Interviewer: The target is pyroglutamyl-peptidase I, and the site is a patch of loops mixing aromatic and other greasy side chains with arginines. How does a small helical binder cover the greasy parts while accommodating the charges?

Target sequence: MTTGKFRQVKPLRILITGFGSFPGAPYNPTPELVERLTHLRRPALADVARIGHVFPVTYQAVDHALPDLLRRHRPDALLMFGLAARTPCVRIETRARNAVTMLWPDANGGTRGGRTIASGADDMHFGPHTLRLLRAARATRIDARLSHDAGRYLCNYLCWRALEAARDGRAPRLAAFVHVPLVARAPAMQRRGASRRAALVHLMAAGEAMLLQITALARKN

Starting binder: MFSEEEEEKFVEYMIKKYKKFYKKNGFGEAPKKNKKSMKEIIKKLKKNDPEEFEELWKEFEEEEE

Predicted starting complex, target first:
């Protein structure tokens, strides 16, 4: 008997992240998604600690905040979100590229100064649990797909740093990065025929399903 | 090699993309890039990271279709 009380050993911890935006930018749903998922009430989550964090759009923020969050909270899973304005579907990333843009600055106005994140390193990959997250997202009827190219900007950089930390024993291998599409401002109720732009409410349902799935996977370990 | 016309169109595409990037992210006013300065940026990118250049060129071709 681990305790005399309900689940008194260390509770599962899920770190949930998004990226911030600035006034004047198009609506980025990931901060609201993080807030929603961090406070989601479901029986399956009653004993699950959730830590939400919204990164500023800077390399410095990822370099400083991610290691601090991992050390302080020791999460059992990471569920990370970022905006991808170019595609109308949810994309569950399978690969972090050892590549960083030499062209596009972060919010501090700078780049990394080179083309790779780590000299001589190979690309890294998220595990097969990404297929479980894909099925969970699709069960909500949202258009979700796997993606093998997280880009070469801050979303890919976060993917790389999270996987690097997992390789080094500083983060869980149960990690996922989900690119989310632009959502329609008019409650995302698209009435223009073949448009596949996700409504905010549909994105939230998919996010909830993926949180429940990654939590179930974390319990199995 | 690409034609002079295609290269000029790509330079114009990159200038627009630079402005769109700043607007999309809310980073304020984009630094002004004329054709001369953008050509130098593209030249450095081709030399130092041809893979990023090729990805951008591919995006340019897809948007021109």
């Amino acid at each position: 008997m681990t305790t005399g009380k309900f689940r008194q050993v260390k509770p599962l911890r899920i770190l949930i992240t998004g990226f911030g935006s600035f006034p004047g930018a198009p609506y980025n749903p990931t901060p609201e998604l993080v807030e929603r998922l961090t406070h989601l009430r479901r029986p399956a989550l009653a004993d699950v600690a959730r830590i939400g964090h919204v990164f500023p759009v800077t390399y410095q923020a990822v370099d400083h905040a991610l290691p601090d969050l991992l050390r302080r909270h020791r999460p059992d899973a990471l569920l990370m979100f970022g905006l991808a304005a170019r595609t109308p579907c949810v994309r569950i990333e399978t690969r972090a590229r050892n590549a960083v843009t030499m062209l596009w600055p972060d919010a501090n106005g700078g780049t990394r100064g080179g083309r790779t994140i780590a000299s001589g390193a190979d690309d890294m990959h998220f595990g097969p649990h990404t297929l479980r997250l894909l099925r969970a997202a699709r069960a909500t009827r949202i258009d979700a797909r796997l993606s093998h190219d997280a880009g070469r900007y801050l979303c890919n950089y976060l993917c790389w740093r999270a996987l690097e930390a997992a390789r080094d024993g500083r983060a869980p291998r149960l990690a996922a990065f989900v690119h989310v599409p632009l959502v329609a401002r008019a409650p995302a109720m698209q009435r223009r025929g073949a448009s596949r732009r996700a409504a905010l409410v549909h994105l939230m349902a998919a996010g909830e399903a993926m949180l429940l799935q990654i939590t179930a996977l974390a319990r199995k370990n | 090699m690409f034609s002079e016309e295609e290269e000029e169109k790509f330079v114009e595409y990159m200038i627009k993309k630079y402005k769109k990037f700043y607007k999309k992210n809310g980073f304020g006013e984009a630094p002004k890039k004329n054709k001369k300065s953008m050509k130098e940026i593209i030249k450095k990118l081709k030399k130092n990271d041809p893979e990023e250049f090729e990805e951008l060129w591919k995006e340019f071709e897809e948007e021109e279709e």

Designer: Every structure and effect here is predicted, and none rests on measured binding. The binder's first helix gathers M14, K17, Y18 and F21 around target W104, and its loop residue F27 lies against target F22, V57, D106 and A107. Glutamates on its third helix pair with target R86, R97 and R152.

Interviewer: With F21L, N48D and D49G, does the binder attach better?

Designer: No, it is predicted to attach far less well, with no reliable pose. Binder F21 covers target W104, P105 and Y153, N48 rests on target M102, and D49 pairs with target R152. All three contacts are at risk, so blame cannot be assigned.

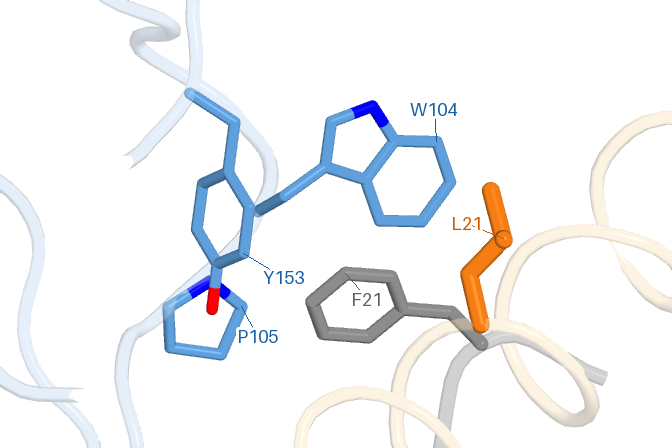
F21L laid onto the earlier pose near target W104, P105 and Y153, with the old side chain gray, the new one orange and target residues blue. Here and below, any dashes link polar atoms that lie close in one sampled model; the description keeps to bonds found in a majority of the models.

Interviewer: Is the M14A and F27V variant expected to keep, gain or lose binding?

Designer: To lose a great deal, and its placement becomes uncertain. Both mutations shrink greasy side chains, plausibly leaving gaps at target W104 and beside target F22 and V57.

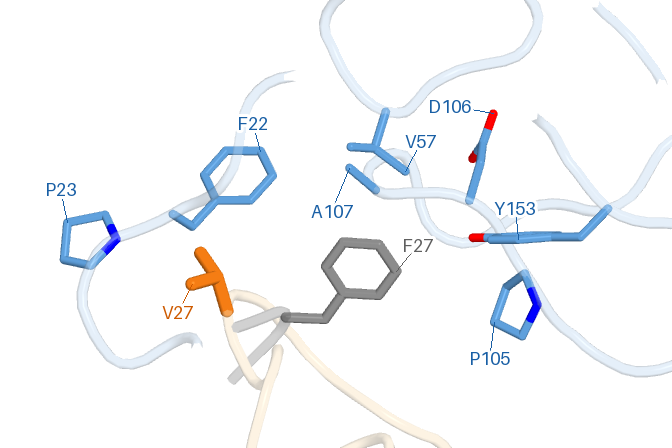
F27V laid onto the earlier pose, with target F22, V57, D106 and A107.

Interviewer: Do K24A, F27V and E59Q reduce affinity?

Designer: Yes, predicted affinity drops sharply, and no convincing pose emerges. Binder K24 only grazes the target, but the F27 ring goes again, along with the charge that pairs E59 with target R86.

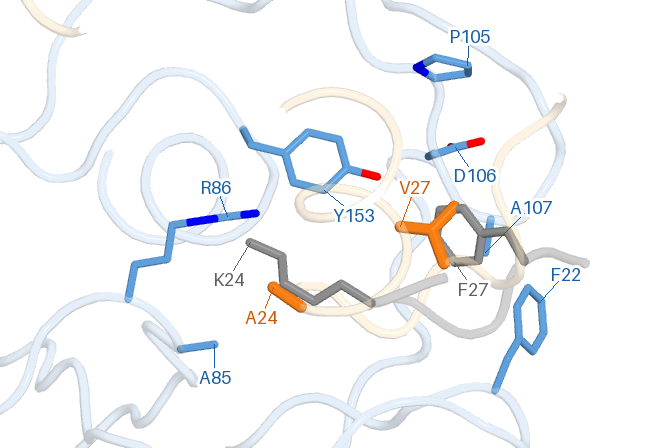
F27V and K24A, with target F22, A85, R86 and A107.

Interviewer: Tell me what L56F with E59Q does to affinity.

Designer: It lowers it greatly in the prediction, leaving the pose unresolved. Binder L56 only brushes target L103 and W104. A ring there could disturb the fit, or the lost salt bridge to target R86 could matter.

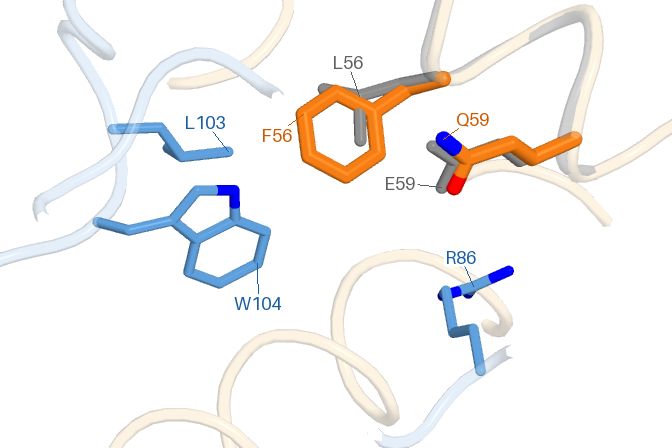
L56F laid onto the earlier pose, with target R86, L103 and W104.

Interviewer: Does the K17L, D49A and E63D variant bind more tightly or more loosely?

Designer: More tightly, as modelled, so it becomes the best design so far. Binder L17 keeps the contact with target W104 without lysine's positive charge near target R86. A49 trades contacts with target R115 and R152 for packing on M102. D63 loses its salt bridge and binder M14 eases off target W104, so I infer that reduced repulsion or the new packing outweighs those losses.

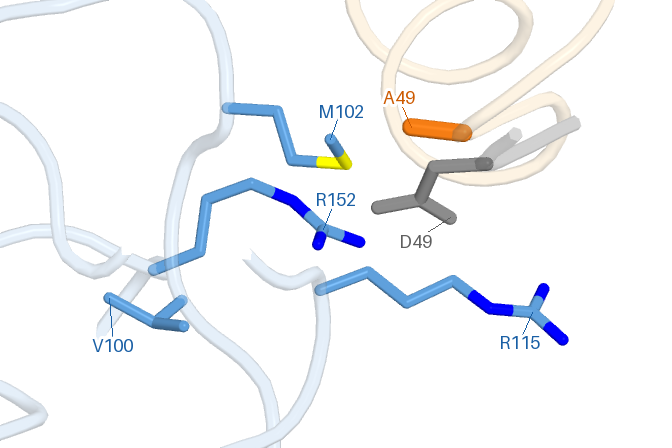
D49A, with target V100, M102, R115 and R152.

Interviewer: Building on that, should I expect K33Y, N48E and L56F to boost binding?

Designer: No, expect a steep decline, with no dependable pose. Binder K33 has no lasting target contact and L56 only a slight one. N48E puts a charge against greasy target M102, a possible but unproven cost.

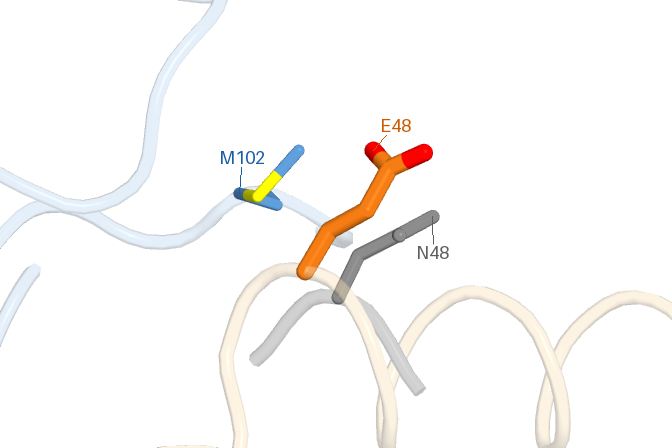
N48E, with target M102.

Interviewer: Does the binder attach better with K23F and N25V?

Designer: No, it is predicted to attach less well. Binder F23 packs on target P26, which the lysine merely skimmed, but V25 and F27 both lose touch with target V57. The new contact apparently does not compensate.

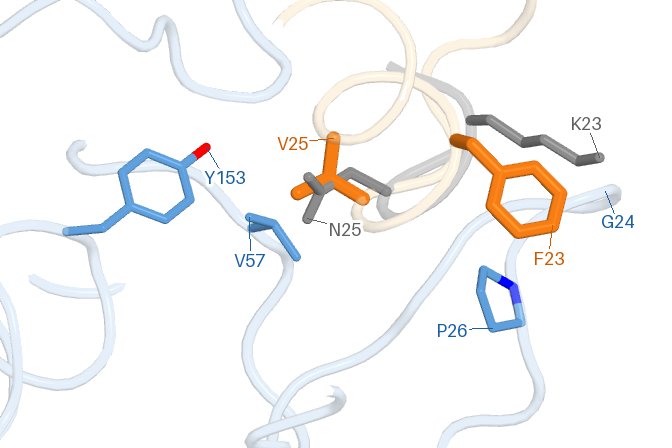
N25V and K23F, with target G24, P26, V57 and Y153.

Interviewer: Would Y13F with L56A keep, gain or lose binding?

Designer: A heavy loss is predicted, with no settled pose. Binder Y13 has no steady contact and L56 hardly reaches target L103 and W104, so the contacts do not explain it. These residues might support the binder's own fold.

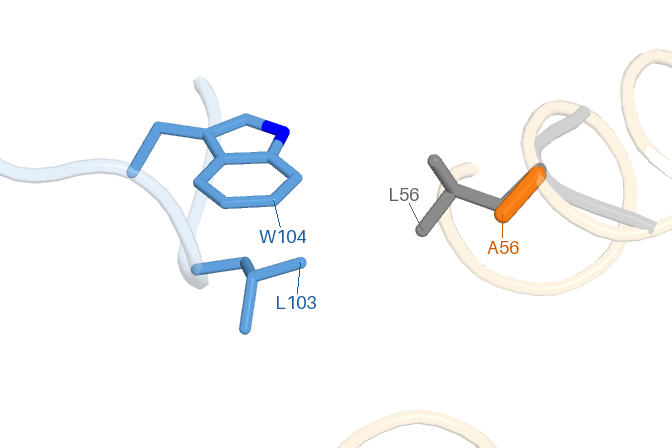
L56A laid onto the earlier pose, with target L103 and W104.

Interviewer: Do M14E, L45F and E51D reduce affinity?

Designer: Yes, computed affinity falls a long way, and the pose is uncertain. Binder L45 packs on target L103 and M14 grazes it, so extra bulk and a new charge both arrive near a greasy residue. Either might hurt, while binder E51 scarcely meets target R152.

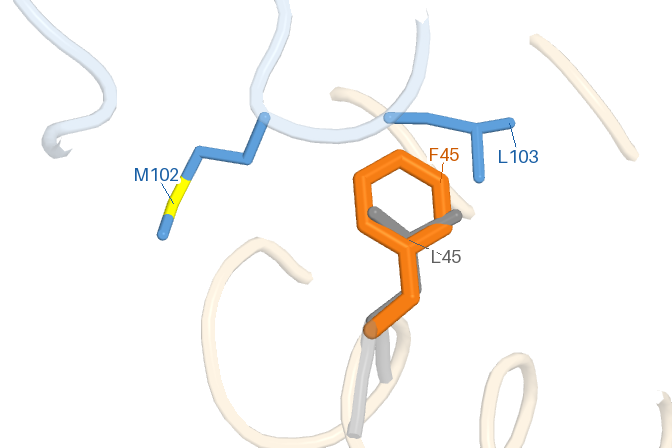
L45F laid onto the earlier pose, with target M102 and L103.

Interviewer: What do K24R and E59Q do to affinity?

Designer: They raise predicted affinity, and this becomes the best design so far. Binder R24 packs on target A85, which lysine only brushed. E59 by now has little contact with target R86, whereas Q59 packs against it. Closer fit may explain the gain, though neither mutation is tested alone. Evidently E59Q can be tolerated, despite appearing in earlier losses.

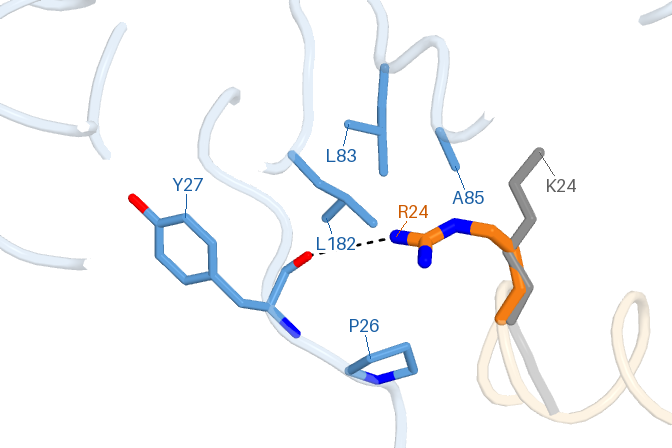
K24R, with target P26, Y27, L83, A85 and L182.

Interviewer: Against that design, is Y22R, F27V and M38F a tighter or looser variant?

Designer: Looser, by prediction. Binder V27 loses target F22 and V57 and only skims P105, D106 and A107, suggesting valine is too short. R22 gives up a light touch on target P105, and neither side chain at binder position 38 holds a contact.

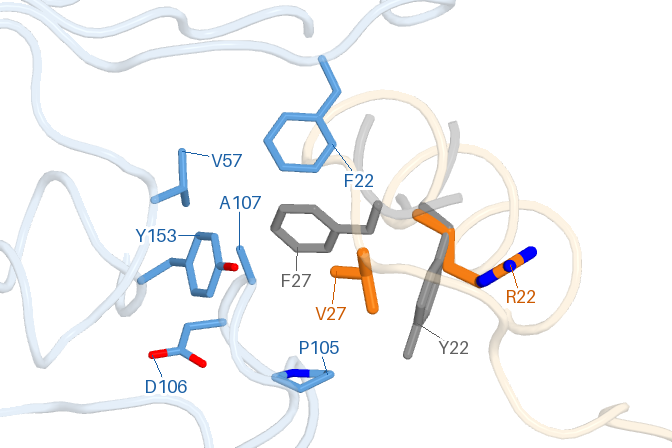
F27V and Y22R, with target F22, V57, P105 and A107.

Interviewer: Should I expect a boost from E8Q, Y22R and K33Y?

Designer: No, expect a large decline. Binder positions 8 and 33 make no steady contact before or after, and position 22 loses only its faint one with target P105. That hardly explains so large a drop.

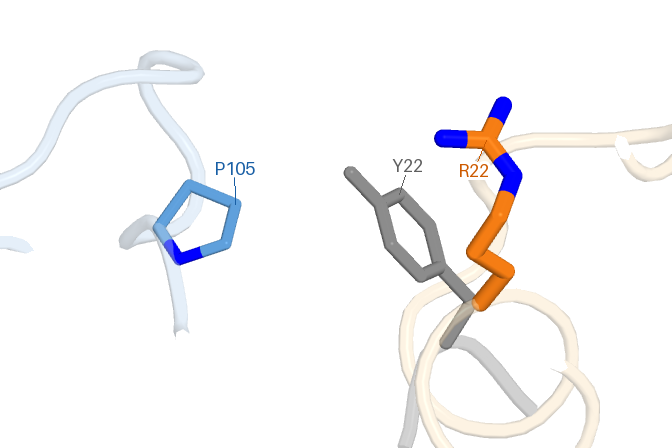
Y22R, with target P105.

Interviewer: Do F27V and M38F make the binder attach better?

Designer: No, modelled attachment is much weaker. Binder V27 retains only target A107, and F38 stays off the target. Binder R24 gains packing on target P26, apparently too little to replace the ring.

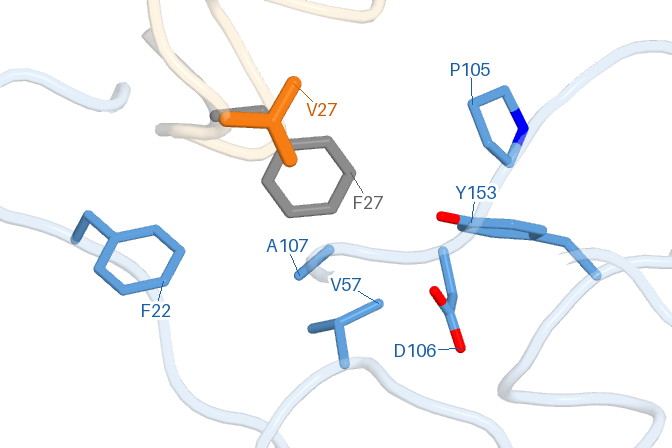
F27V, with target F22, V57, D106 and A107.

Interviewer: Is the G28K, K33Y and L56F variant likely to keep, gain or lose binding?

Designer: It is predicted to lose binding. Binder F56 packs on target L103 and W104, and binder Y18 reaches L103 too. But binder L45 loses target L103 and F27 loses target V57, so the added bulk may just displace existing contacts. Binder K28 and Y33 make no lasting ones.

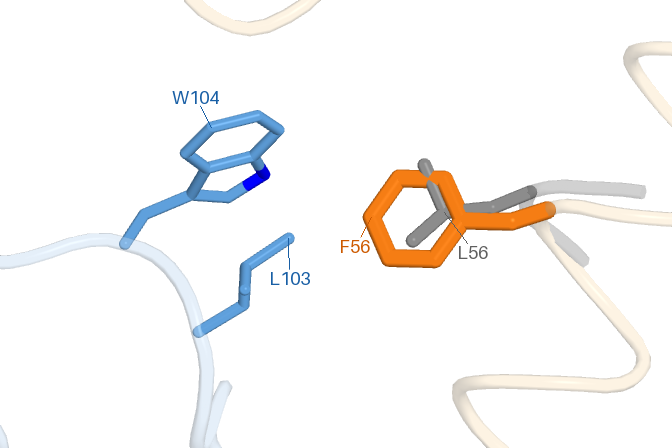
L56F, with target L103 and W104.

Interviewer: Do F21L and Q59I reduce affinity?

Designer: Yes, predicted affinity falls steeply, without a trustworthy pose. Leucine may not span target W104, P105 and Y153 as the ring does, and isoleucine removes the polar amide beside target R86.

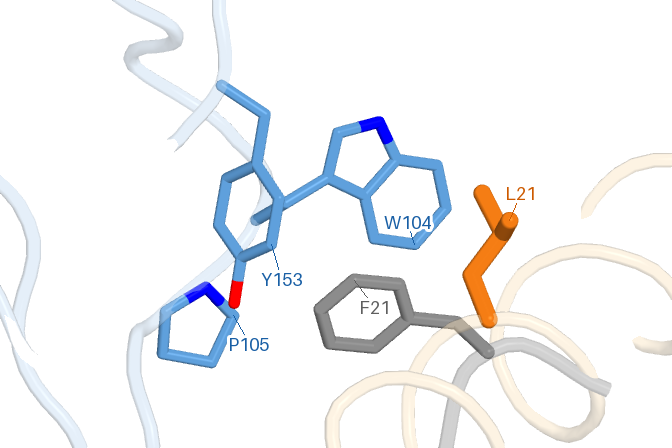
F21L laid onto the earlier pose, with target W104, P105 and Y153.

Interviewer: And what do F21Y and E52R do to affinity?

Designer: They lower it greatly in the prediction, and the pose is unclear. Binder E52 hydrogen-bonds to target T101 and the M102 backbone, and lies against R152. Arginine would probably break those bonds and repel R152, while tyrosine adds a hydroxyl to a packed spot.

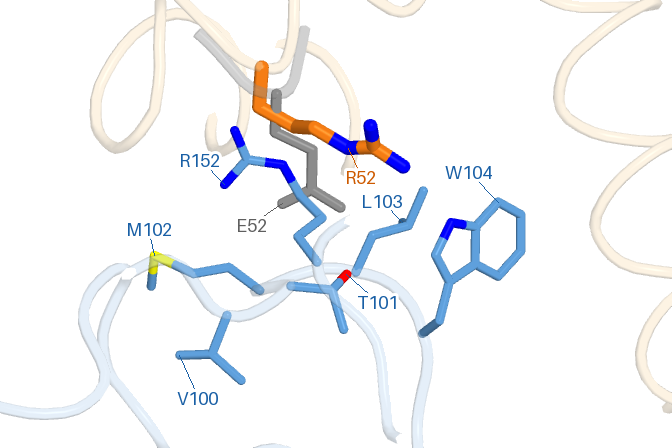
E52R laid onto the earlier pose, with target T101, M102 and R152.

Interviewer: Which design comes out best overall?

Designer: The one carrying K17L, K24R, D49A, E59Q and E63D. It is predicted to bind better than the start, with a confidently modelled interface. In that model binder M14 again packs on target W104 and D63 pairs with target R86, so those contacts come and go.

Final binder: MFSEEEEEKFVEYMIKLYKKFYKRNGFGEAPKKNKKSMKEIIKKLKKNAPEEFEELWKQFEEDEE

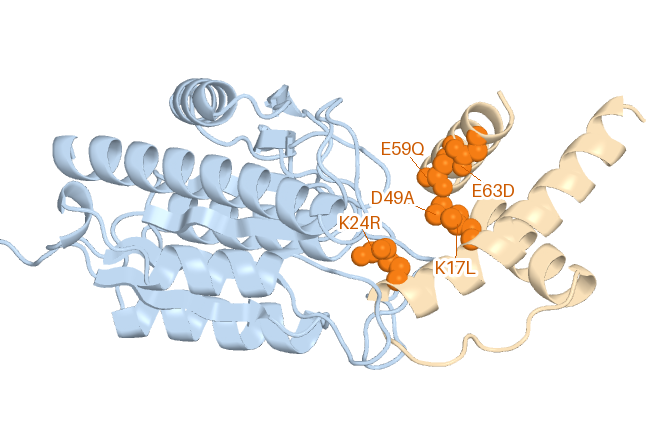
The final complex, with the target pale blue, the binder pale orange and side chains that differ from the start as orange spheres.

Interviewer: What does this target want from a binder?

Designer: The predictions favor greasy cover for target W104 from binder M14, L17, Y18 and F21, and phenylalanine at binder 27 against target F22 and V57. They favor binder L45 on target L103, with uncharged N48 and small A49 on target M102. On the polar side, they favor binder E52 for its hydrogen bonds, E55 for target R97 and R152, Q59 and D63 beside target R86, and R24 against target A85.

Avoid shrinking binder F21 or F27, placing positive charge near the target's arginines, or adding bulk that displaces existing packing. Every variant altering binder 21, 27 or 56 is predicted to fare worse, but mutations always come in groups, so each single preference remains an inference.